# Minibinder Variants Against Replication Factor A Protein 3

The target is replication factor A protein 3 from Amanita.

Target sequence: MSTEPQHISPRVNSALFPKYQNKIVRLTCKVLAVHGDRATVLASDGGELHVQMSRDHNMGETPYVELIGTVLDPTTLKLLTCLDMKELDMTVVDQAINLMHDPRFAGRFWGAS

Starting binder, the first baseline: SSEKAEILREQMIILSKIVDVYFPNLSDEKKEKLKELFEKYLKRDMPDMVQGGETFSEIRSYFDSAFSDYDKLFQ

In silico complex, binder last:
Amino acid sequence: MSTEPQHISPRVNSALFPKYQNKIVRLTCKVLAVHGDRATVLASDGGELHVQMSRDHNMGETPYVELIGTVLDPTTLKLLTCLDMKELDMTVVDQAINLMHDPRFAGRFWGAS
Amino acid sequence: SSEKAEILREQMIILSKIVDVYFPNLSDEKKEKLKELFEKYLKRDMPDMVQGGETFSEIRSYFDSAFSDYDKLFQ
């Protein structure tokens, strides 16, 4: 019997955004810039993404974060939660994402399908 | 809380084996960073799963199901 939890959203890089349009994802990224209710971030694969936020965001407080949000289009995330990741090696992050989405393990890891 | 710690330890053993097999040419330094990253993710995911209403039995079953055949693929 499948035991995949419905609330665990997949972790993604920028190349995966089109696959998850209108779905909630988790994005580990580096904050590049914050301008009011908008931010630019660098995903683990080097893709630049745009983040739409409410005024009550904590973007820009720390450089490496995990964002939980809804994919609005292939380059834009609507922010729900921003969590501090402290220090990261982004090449390591992308290797983790690639493992999670490897077709041999698709549907077995952390919300990846 | 002790059940949560037990699940974390069990899943980290499996993930460490997967890292060693899946990334055989990755430096030891990068492998350790990758294992540390997975541990950060697991520690974060377990509270979110509990907050979403899942029992510890369901959480354990989810991770066990995800890895149940992995060792067989690479033995």

Every structure and every binding outcome below is computed by a model, not measured, and should not be read as an experimental finding.

## E54Q with Y70A

Binder residue 54 sits in a loop and residue 70 in helix 3. With respect to the target, does the E54Q, Y70A mutant bind more tightly than the baseline?

Result: Yes, it is predicted to bind more tightly, and it becomes the new baseline. E54 rests against the target's H7; Q54 instead touches P5 and Q6 and hydrogen-bonds to the backbone of Q6. A70 still meets the target's F105, as Y70 does, despite its smaller size. Elsewhere, binder F67 gains contact with W110. A neutral amide that can hydrogen-bond may suit this spot better than a charge, but the two replacements are not separated.

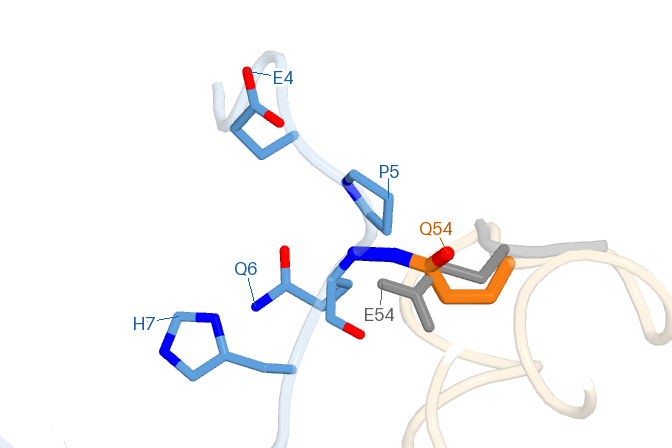
Close-up of E54Q, with the old side chain gray, the new one orange and target residues E4, P5, Q6 and H7 blue. These views use one predicted model apiece and draw its polar contacts as dashes; the text counts only contacts that most of the models share.

## Y41I with G52R

Both positions lie in helix 2 of the binder. Will the target be bound less tightly after Y41I and G52R?

Result: Yes, much less tightly, by prediction; the baseline stays. Y41 lies against the target's R11, M85, M100 and W110 and hydrogen-bonds to T28. I41 keeps only R11. R52 gains contact with Q6 but brings a positive charge close to the target's R26, and binder D45 loses its hydrogen bond to W110. A likely factor is that isoleucine has no hydroxyl to replace tyrosine's hydrogen bond, though the arginine may also contribute.

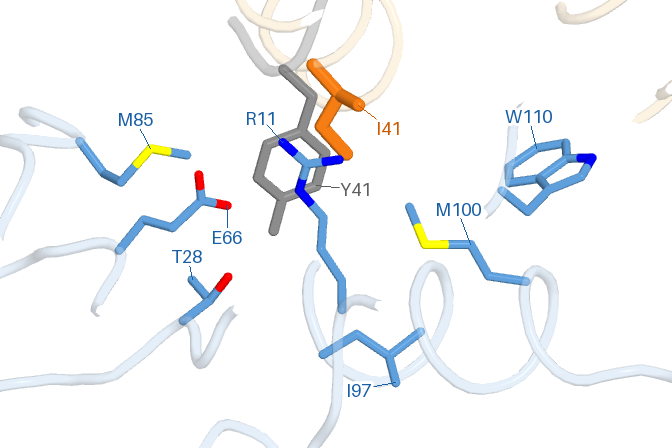
Close-up of Y41I, with target residues R11, T28, E66, M85, I97, M100 and W110.

## I18V with L34A

Residue 18 is in helix 1 and residue 34 in helix 2. Hypothetically, would I18V and L34A make this binder worse at binding the target or better?

Result: Worse, according to the model, so the baseline stays. L34 covers the target's V92 and A96, while A34 makes only weak contact with V92. V18 keeps a faint touch on L99 and loses one on F109. Nearby, Y22 loses its hydrogen bond to D102, and K33 loses both its salt bridge with D89 and its contact with V92. Alanine is probably too small to cover this greasy patch, but I18V could share the blame.

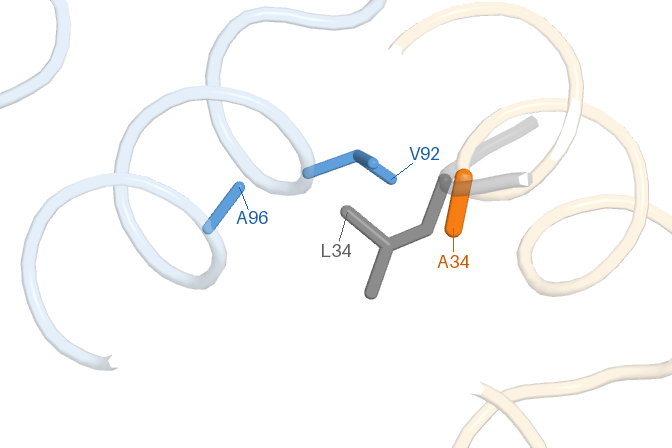
Close-up of L34A, with target residues V92 and A96.

## K30R with L37F

Both replacements fall in helix 2. Tag the K30R, L37F mutant with one of: better, worse, tie.

Result: Worse, and by a large predicted margin; the baseline stays. R30 keeps the salt bridge with the target's D89 but loses contact with V92. F37 still touches V92 and V93, and adds L88 and A96. Meanwhile, K33 loses its salt bridge with D89 and its contact with V92, and K40 loses a hydrogen bond to the backbone of E87. The bulkier ring may disturb its neighbors, so that added contact brings no net gain.

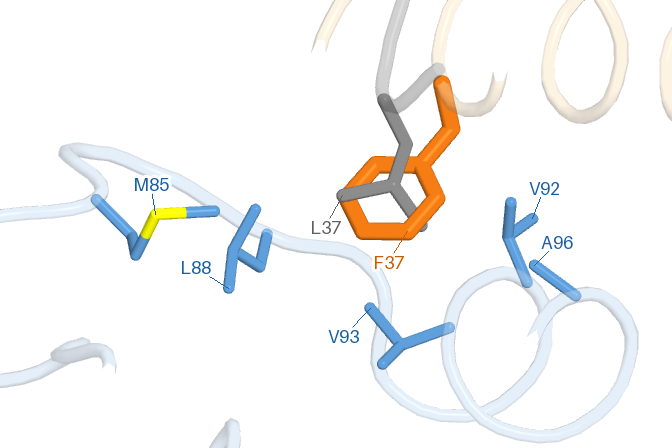
Close-up of L37F, with target residues M85, L88, V92, V93 and A96.

## L15F with Y22S

Both positions are in helix 1. With respect to the target, does the L15F, Y22S mutant bind more tightly than the baseline?

Result: No; binding is predicted to be weaker, and the baseline stays. Y22 reaches the target's L99, D102 and R104, with hydrogen bonds to the last two. S22 retains only a faint touch on L99. F15 keeps F109 but exchanges W110 for L99. Y41 also loses W110, although Y62 gains P5. Serine is probably too short to replace tyrosine here; the share due to L15F is unknown.

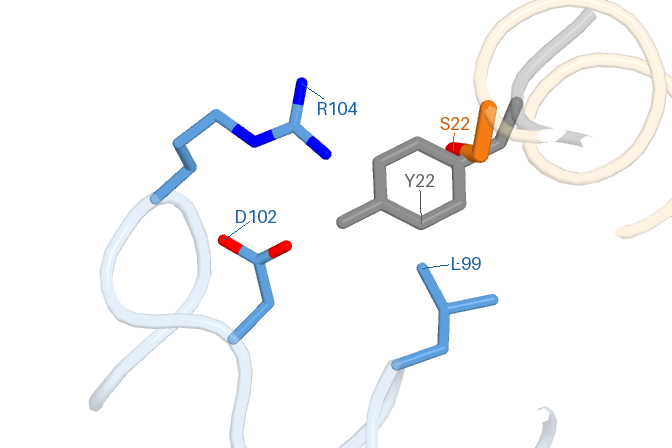
Close-up of Y22S, with target residues L99, D102 and R104.

## L37F with Y41I

These helix 2 replacements have each appeared before, with other partners. Will the target be bound less tightly after L37F and Y41I together?

Result: Yes, less tightly, in the model's estimate; the baseline stays. F37 keeps the target's V93, loses V92, and gains M85, L88 and A96. I41 holds on to R11 and W110 but gives up M85, M100 and the hydrogen bond to T28. Binder Y22 also exchanges its hydrogen bond to D102 for contact with F105. The loss of tyrosine's polar group again offers a plausible reason, with L37F as a possible contributor.

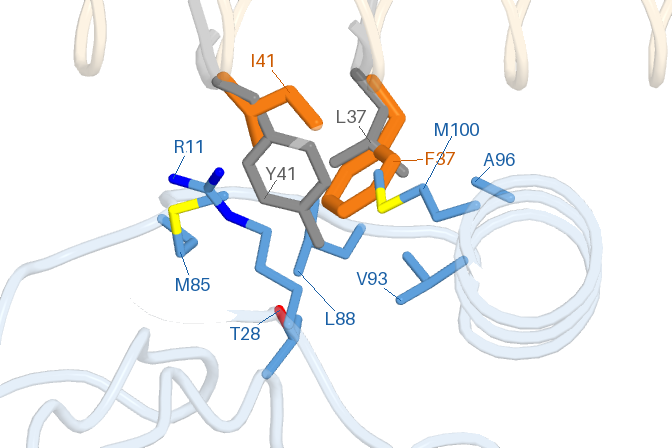
Close-up of Y41I and L37F, with target residues R11, T28, M85, L88, V93, A96 and M100.

## L37F with F38L

These two neighbors sit side by side in helix 2. Hypothetically, would L37F and F38L make this binder worse at binding the target or better?

Result: Worse, by prediction, and the baseline stays. F38 touches the target's A96, L99, M100 and W110; L38 keeps only A96 and W110. F37 retains V92 and V93 and adds M85, L88 and A96. Elsewhere, K30 loses its salt bridge with D89, and K40 loses its hydrogen bond to the backbone of E87. Leucine may be too small to span the surface that phenylalanine covers, but the pairing leaves this open.

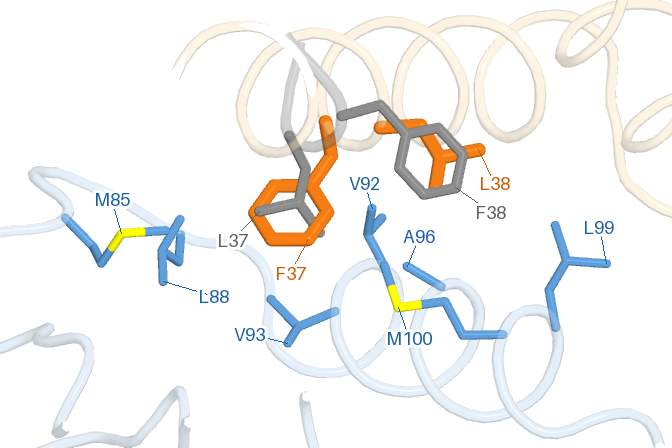
Close-up of L37F and F38L, with target residues M85, L88, V92, V93, A96, L99 and M100.

## K30R with D48E

Both positions are in helix 2, and both replacements preserve charge. Tag the K30R, D48E mutant with one of: better, worse, tie.

Result: Better, as modelled, and this mutant becomes the new baseline. R30 keeps the salt bridge with the target's D89, though it loses contact with V92. E48 keeps D48's salt bridge with R26. Binder I18 gains contact with F109. Keeping each charge probably preserves the pairings, but the contacts do not clearly explain the improvement.

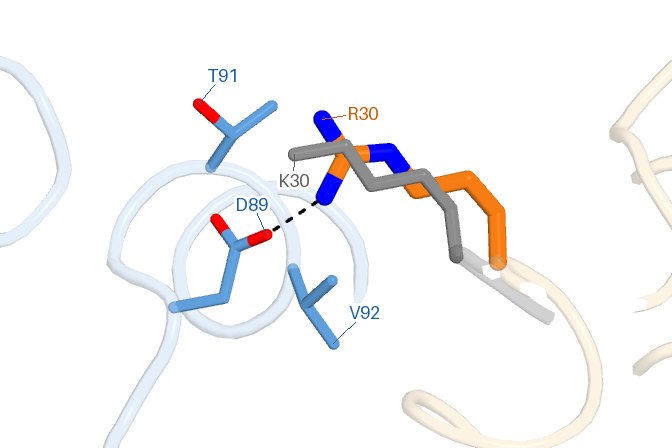
Close-up of K30R, with target residues D89, T91 and V92.

## L34I with F67R

Residue 34 is in helix 2 and residue 67 in helix 3. With respect to the target, does the L34I, F67R mutant bind more tightly than the baseline?

Result: Yes, tighter binding is predicted, and the baseline moves to this mutant. I34 keeps the target's V92 and exchanges A96 for Q95. F67 touches F109 and W110, whereas R67 has no steady contact. In its place, L15 and F63 both gain F109. R30 now hydrogen-bonds to Q95, but R30 and K33 both lose their salt bridges with D89. Isoleucine remains greasy enough for V92, which may explain why it is tolerated; the contacts do not settle where the gain arises.

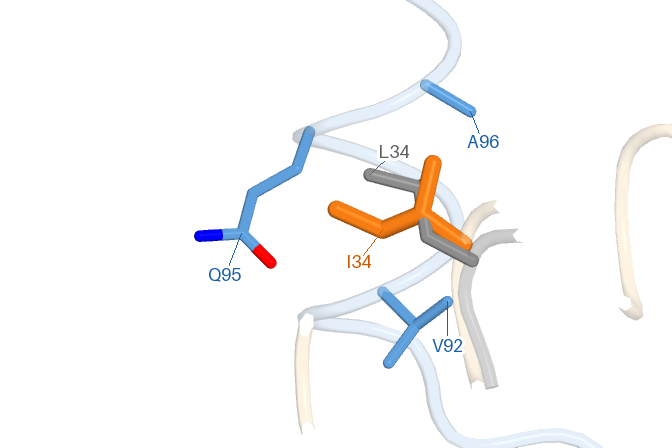
Close-up of L34I, with target residues V92, Q95 and A96.

## L26F with A70G

Residue 26 lies in a loop and residue 70 in helix 3. Will the target be bound less tightly after L26F and A70G?

Result: Yes, far less tightly, by prediction; the baseline stays. F26 makes firmer contact with the target's Q95, but I34 loses that same residue. F38 and Y41 both lose W110, while I18 and Y22 gain F105. G70 exchanges a faint touch on F105 for one on R108. The larger ring at 26 may crowd I34 away from Q95, though glycine's effect cannot be separated.

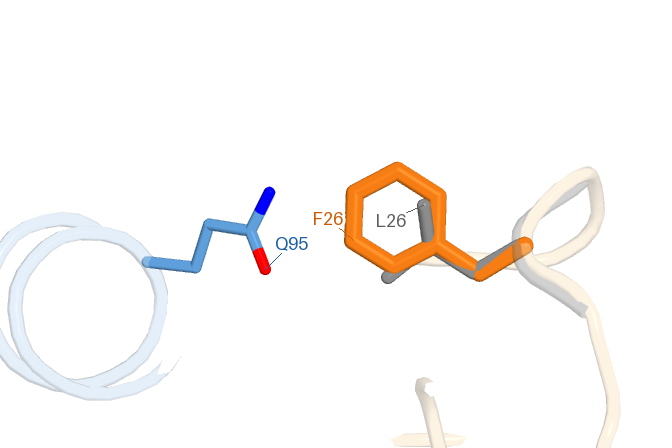
Close-up of L26F, with target residue Q95.

## F38W with Q54R

Residue 38 is in helix 2 and residue 54 in a loop. Hypothetically, would F38W and Q54R make this binder worse at binding the target or better?

Result: Worse, and the predicted drop is large, so the baseline stays. W38 keeps the target's L99 and W110 and gains F109, but loses A96 and M100. Binder F63 loses both F109 and W110. R54, like Q54, only grazes Q6. Tryptophan's extra bulk may displace F63, although the arginine is not ruled out.

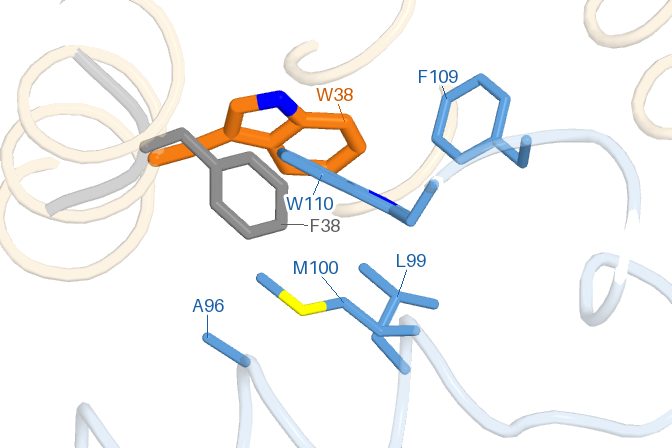
Close-up of F38W, with target residues A96, L99, M100, F109 and W110.

## I18V with R30N

Residue 18 is in helix 1 and residue 30 in helix 2. Tag the I18V, R30N mutant with one of: better, worse, tie.

Result: Worse, the model predicts; the baseline stays. V18 keeps I18's contacts with the target's L99 and F109. R30 touches and hydrogen-bonds to Q95, while N30 manages only a weak contact with V92. K33 regains a salt bridge with D89, but that does not rescue the mutant. Asparagine is shorter and uncharged, a likely handicap at position 30, though I18V is also present.

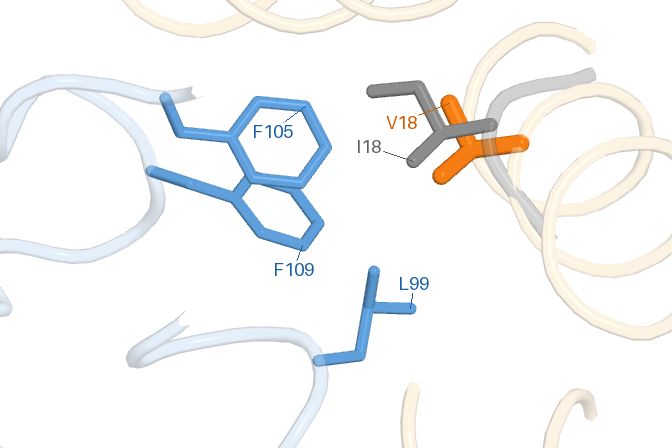
Close-up of I18V, with target residues L99, F105 and F109.

## Y22W with Q54F

Residue 22 is in helix 1 and residue 54 in a loop. With respect to the target, does the Y22W, Q54F mutant bind more tightly than the baseline?

Result: No; binding is predicted to be far weaker, and the baseline stays. W22 keeps L99 and the hydrogen bond to D102, and adds R104 and F105. F54 gains P5 and H7. Against this, F63 loses F109, and F74 loses R104 and F105. The larger tryptophan may take space that F74 uses, but the contacts do not fully explain so large a drop.

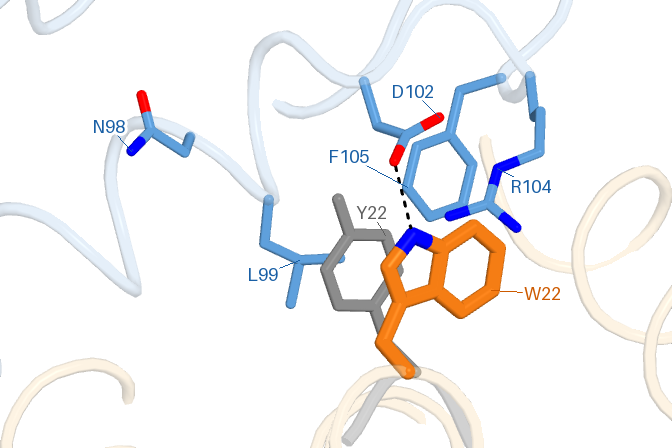
Close-up of Y22W, with target residues N98, L99, D102, R104 and F105.

## Q54M with F74V

Both positions lie in loops. Will the target be bound less tightly after Q54M and F74V?

Result: No, about equally tightly, by prediction; the baseline stays. M54 makes firmer contact with the target's Q6. V74 loses F74's contacts with R104 and F105, while Y22 gains F105. These changes may offset one another, since Y22 supplies another aromatic ring at F105.

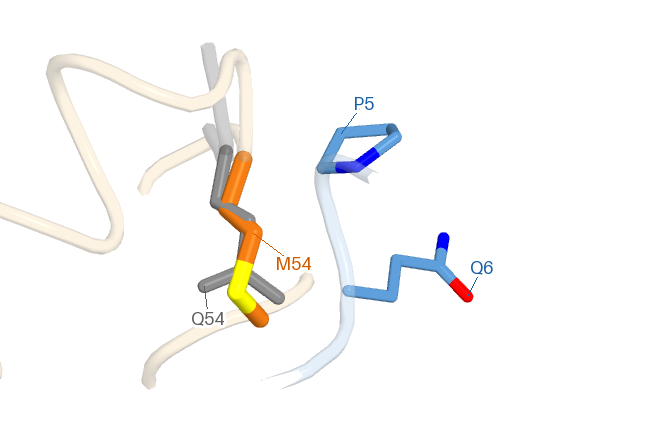
Close-up of Q54M, with target residues P5 and Q6.

## L15Q with F38Y

Residue 15 is in helix 1 and residue 38 in helix 2. Hypothetically, would L15Q and F38Y make this binder worse at binding the target or better?

Result: Worse, by a wide predicted margin; the baseline stays. L15 touches the target's F109 and W110, and F38 touches A96, L99, M100 and W110. The model cannot place the mutant reliably, so its new contacts cannot be compared. Both replacements introduce polar groups into a greasy area, a plausible cost.

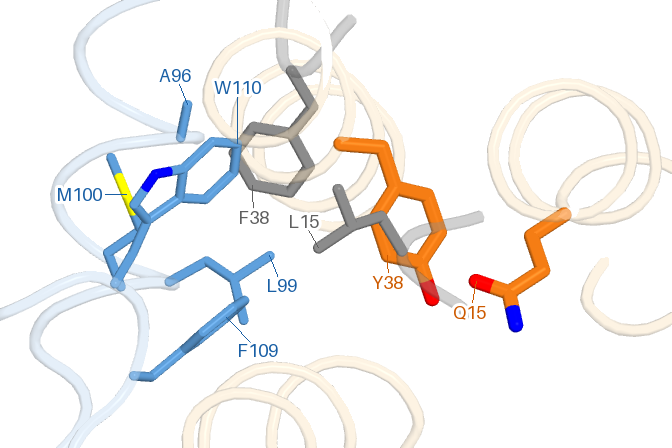
Close-up of F38Y and L15Q, with the variant laid onto the earlier design's pose and target residues A96, L99, M100, F109 and W110.

## Y22K with D45P

Residue 22 is in helix 1 and residue 45 in helix 2. Tag the Y22K, D45P mutant with one of: better, worse, tie.

Result: Worse, with a large predicted loss; the baseline stays. Y22 touches L99 and hydrogen-bonds to D102. D45 forms salt bridges with the target's R11 and R26, hydrogen-bonds to W110 and touches I8. The mutant has no dependable modelled placement. Proline cannot supply the negative charge that pairs with those arginines, a likely part of the loss, while the effect of Y22K remains unseparated.

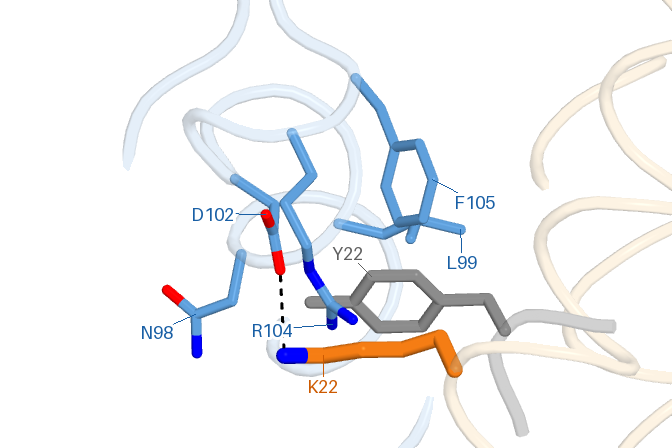
Close-up of Y22K, with target residues N98, L99, D102, R104 and F105.

## L37F with L73F

Residue 37 is in helix 2 and residue 73 in helix 3. With respect to the target, does the L37F, L73F mutant bind more tightly than the baseline?

Result: No; much weaker binding is predicted, and the baseline stays. F37 keeps V92 and V93 and adds M85, L88 and A96. F73 keeps R104 and adds F105. But Y41 loses W110, F63 loses F109 and A66 loses F105. Two larger rings may shift the surrounding fit, although the contacts cannot show which matters more.

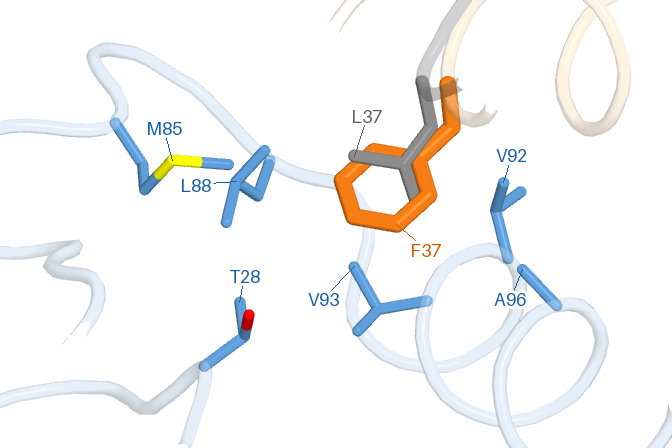
Close-up of L37F, with target residues T28, M85, L88, V92, V93 and A96.

## The Best Design

The best design is the baseline set by L34I with F67R. It carries E54Q, Y70A, K30R, D48E, L34I and F67R, and is predicted to bind far better than the starting binder.

Final binder: SSEKAEILREQMIILSKIVDVYFPNLSDERKEKIKELFEKYLKRDMPEMVQGGQTFSEIRSYFDSARSDADKLFQ

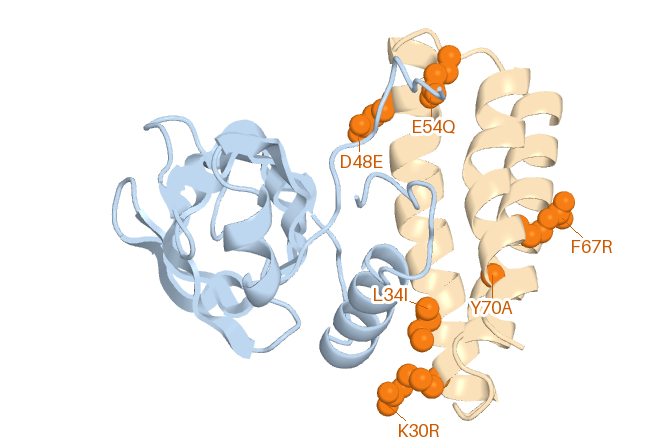
The whole final complex, with the target pale blue, the binder pale orange and the side chains that differ from the start shown as orange spheres.

## What This Target Wants from a Binder

The predictions favor a greasy center flanked by well-matched polar contacts. Binder L15, I18, I34, L37, F38 and F63 meet target residues that include V92, V93, L99, F109 and W110. Position 34 favors a branched or straight greasy side chain over alanine. Position 38 favors phenylalanine: leucine, tryptophan and tyrosine all appear in weaker mutants, though always with a partner. Leucine is the safer choice at 37, since all four mutants with phenylalanine there are predicted to be weaker despite its added contacts.

Tyrosine is favored at 22 and 41, where it combines an aromatic surface with hydrogen bonding to the target's D102 and T28. Serine, tryptophan and lysine at 22, and isoleucine at 41, all occur in weaker mutants.

Around the center, charge should match. A negative residue at 45 and 48 suits the target's R26, with D45 also pairing with R11, and R44 pairs with E66. Position 30 accepts lysine or arginine, while asparagine appears only in a weaker mutant. Positions 54, 67, 70 and 74 look more forgiving, but not unconditionally.

The main things to avoid are extra bulk in the center, polar groups among greasy residues, and positive charge near R26. More contacts alone do not guarantee better predicted binding. Because every mutant pairs two replacements, these remain preferences rather than proven effects of single residues.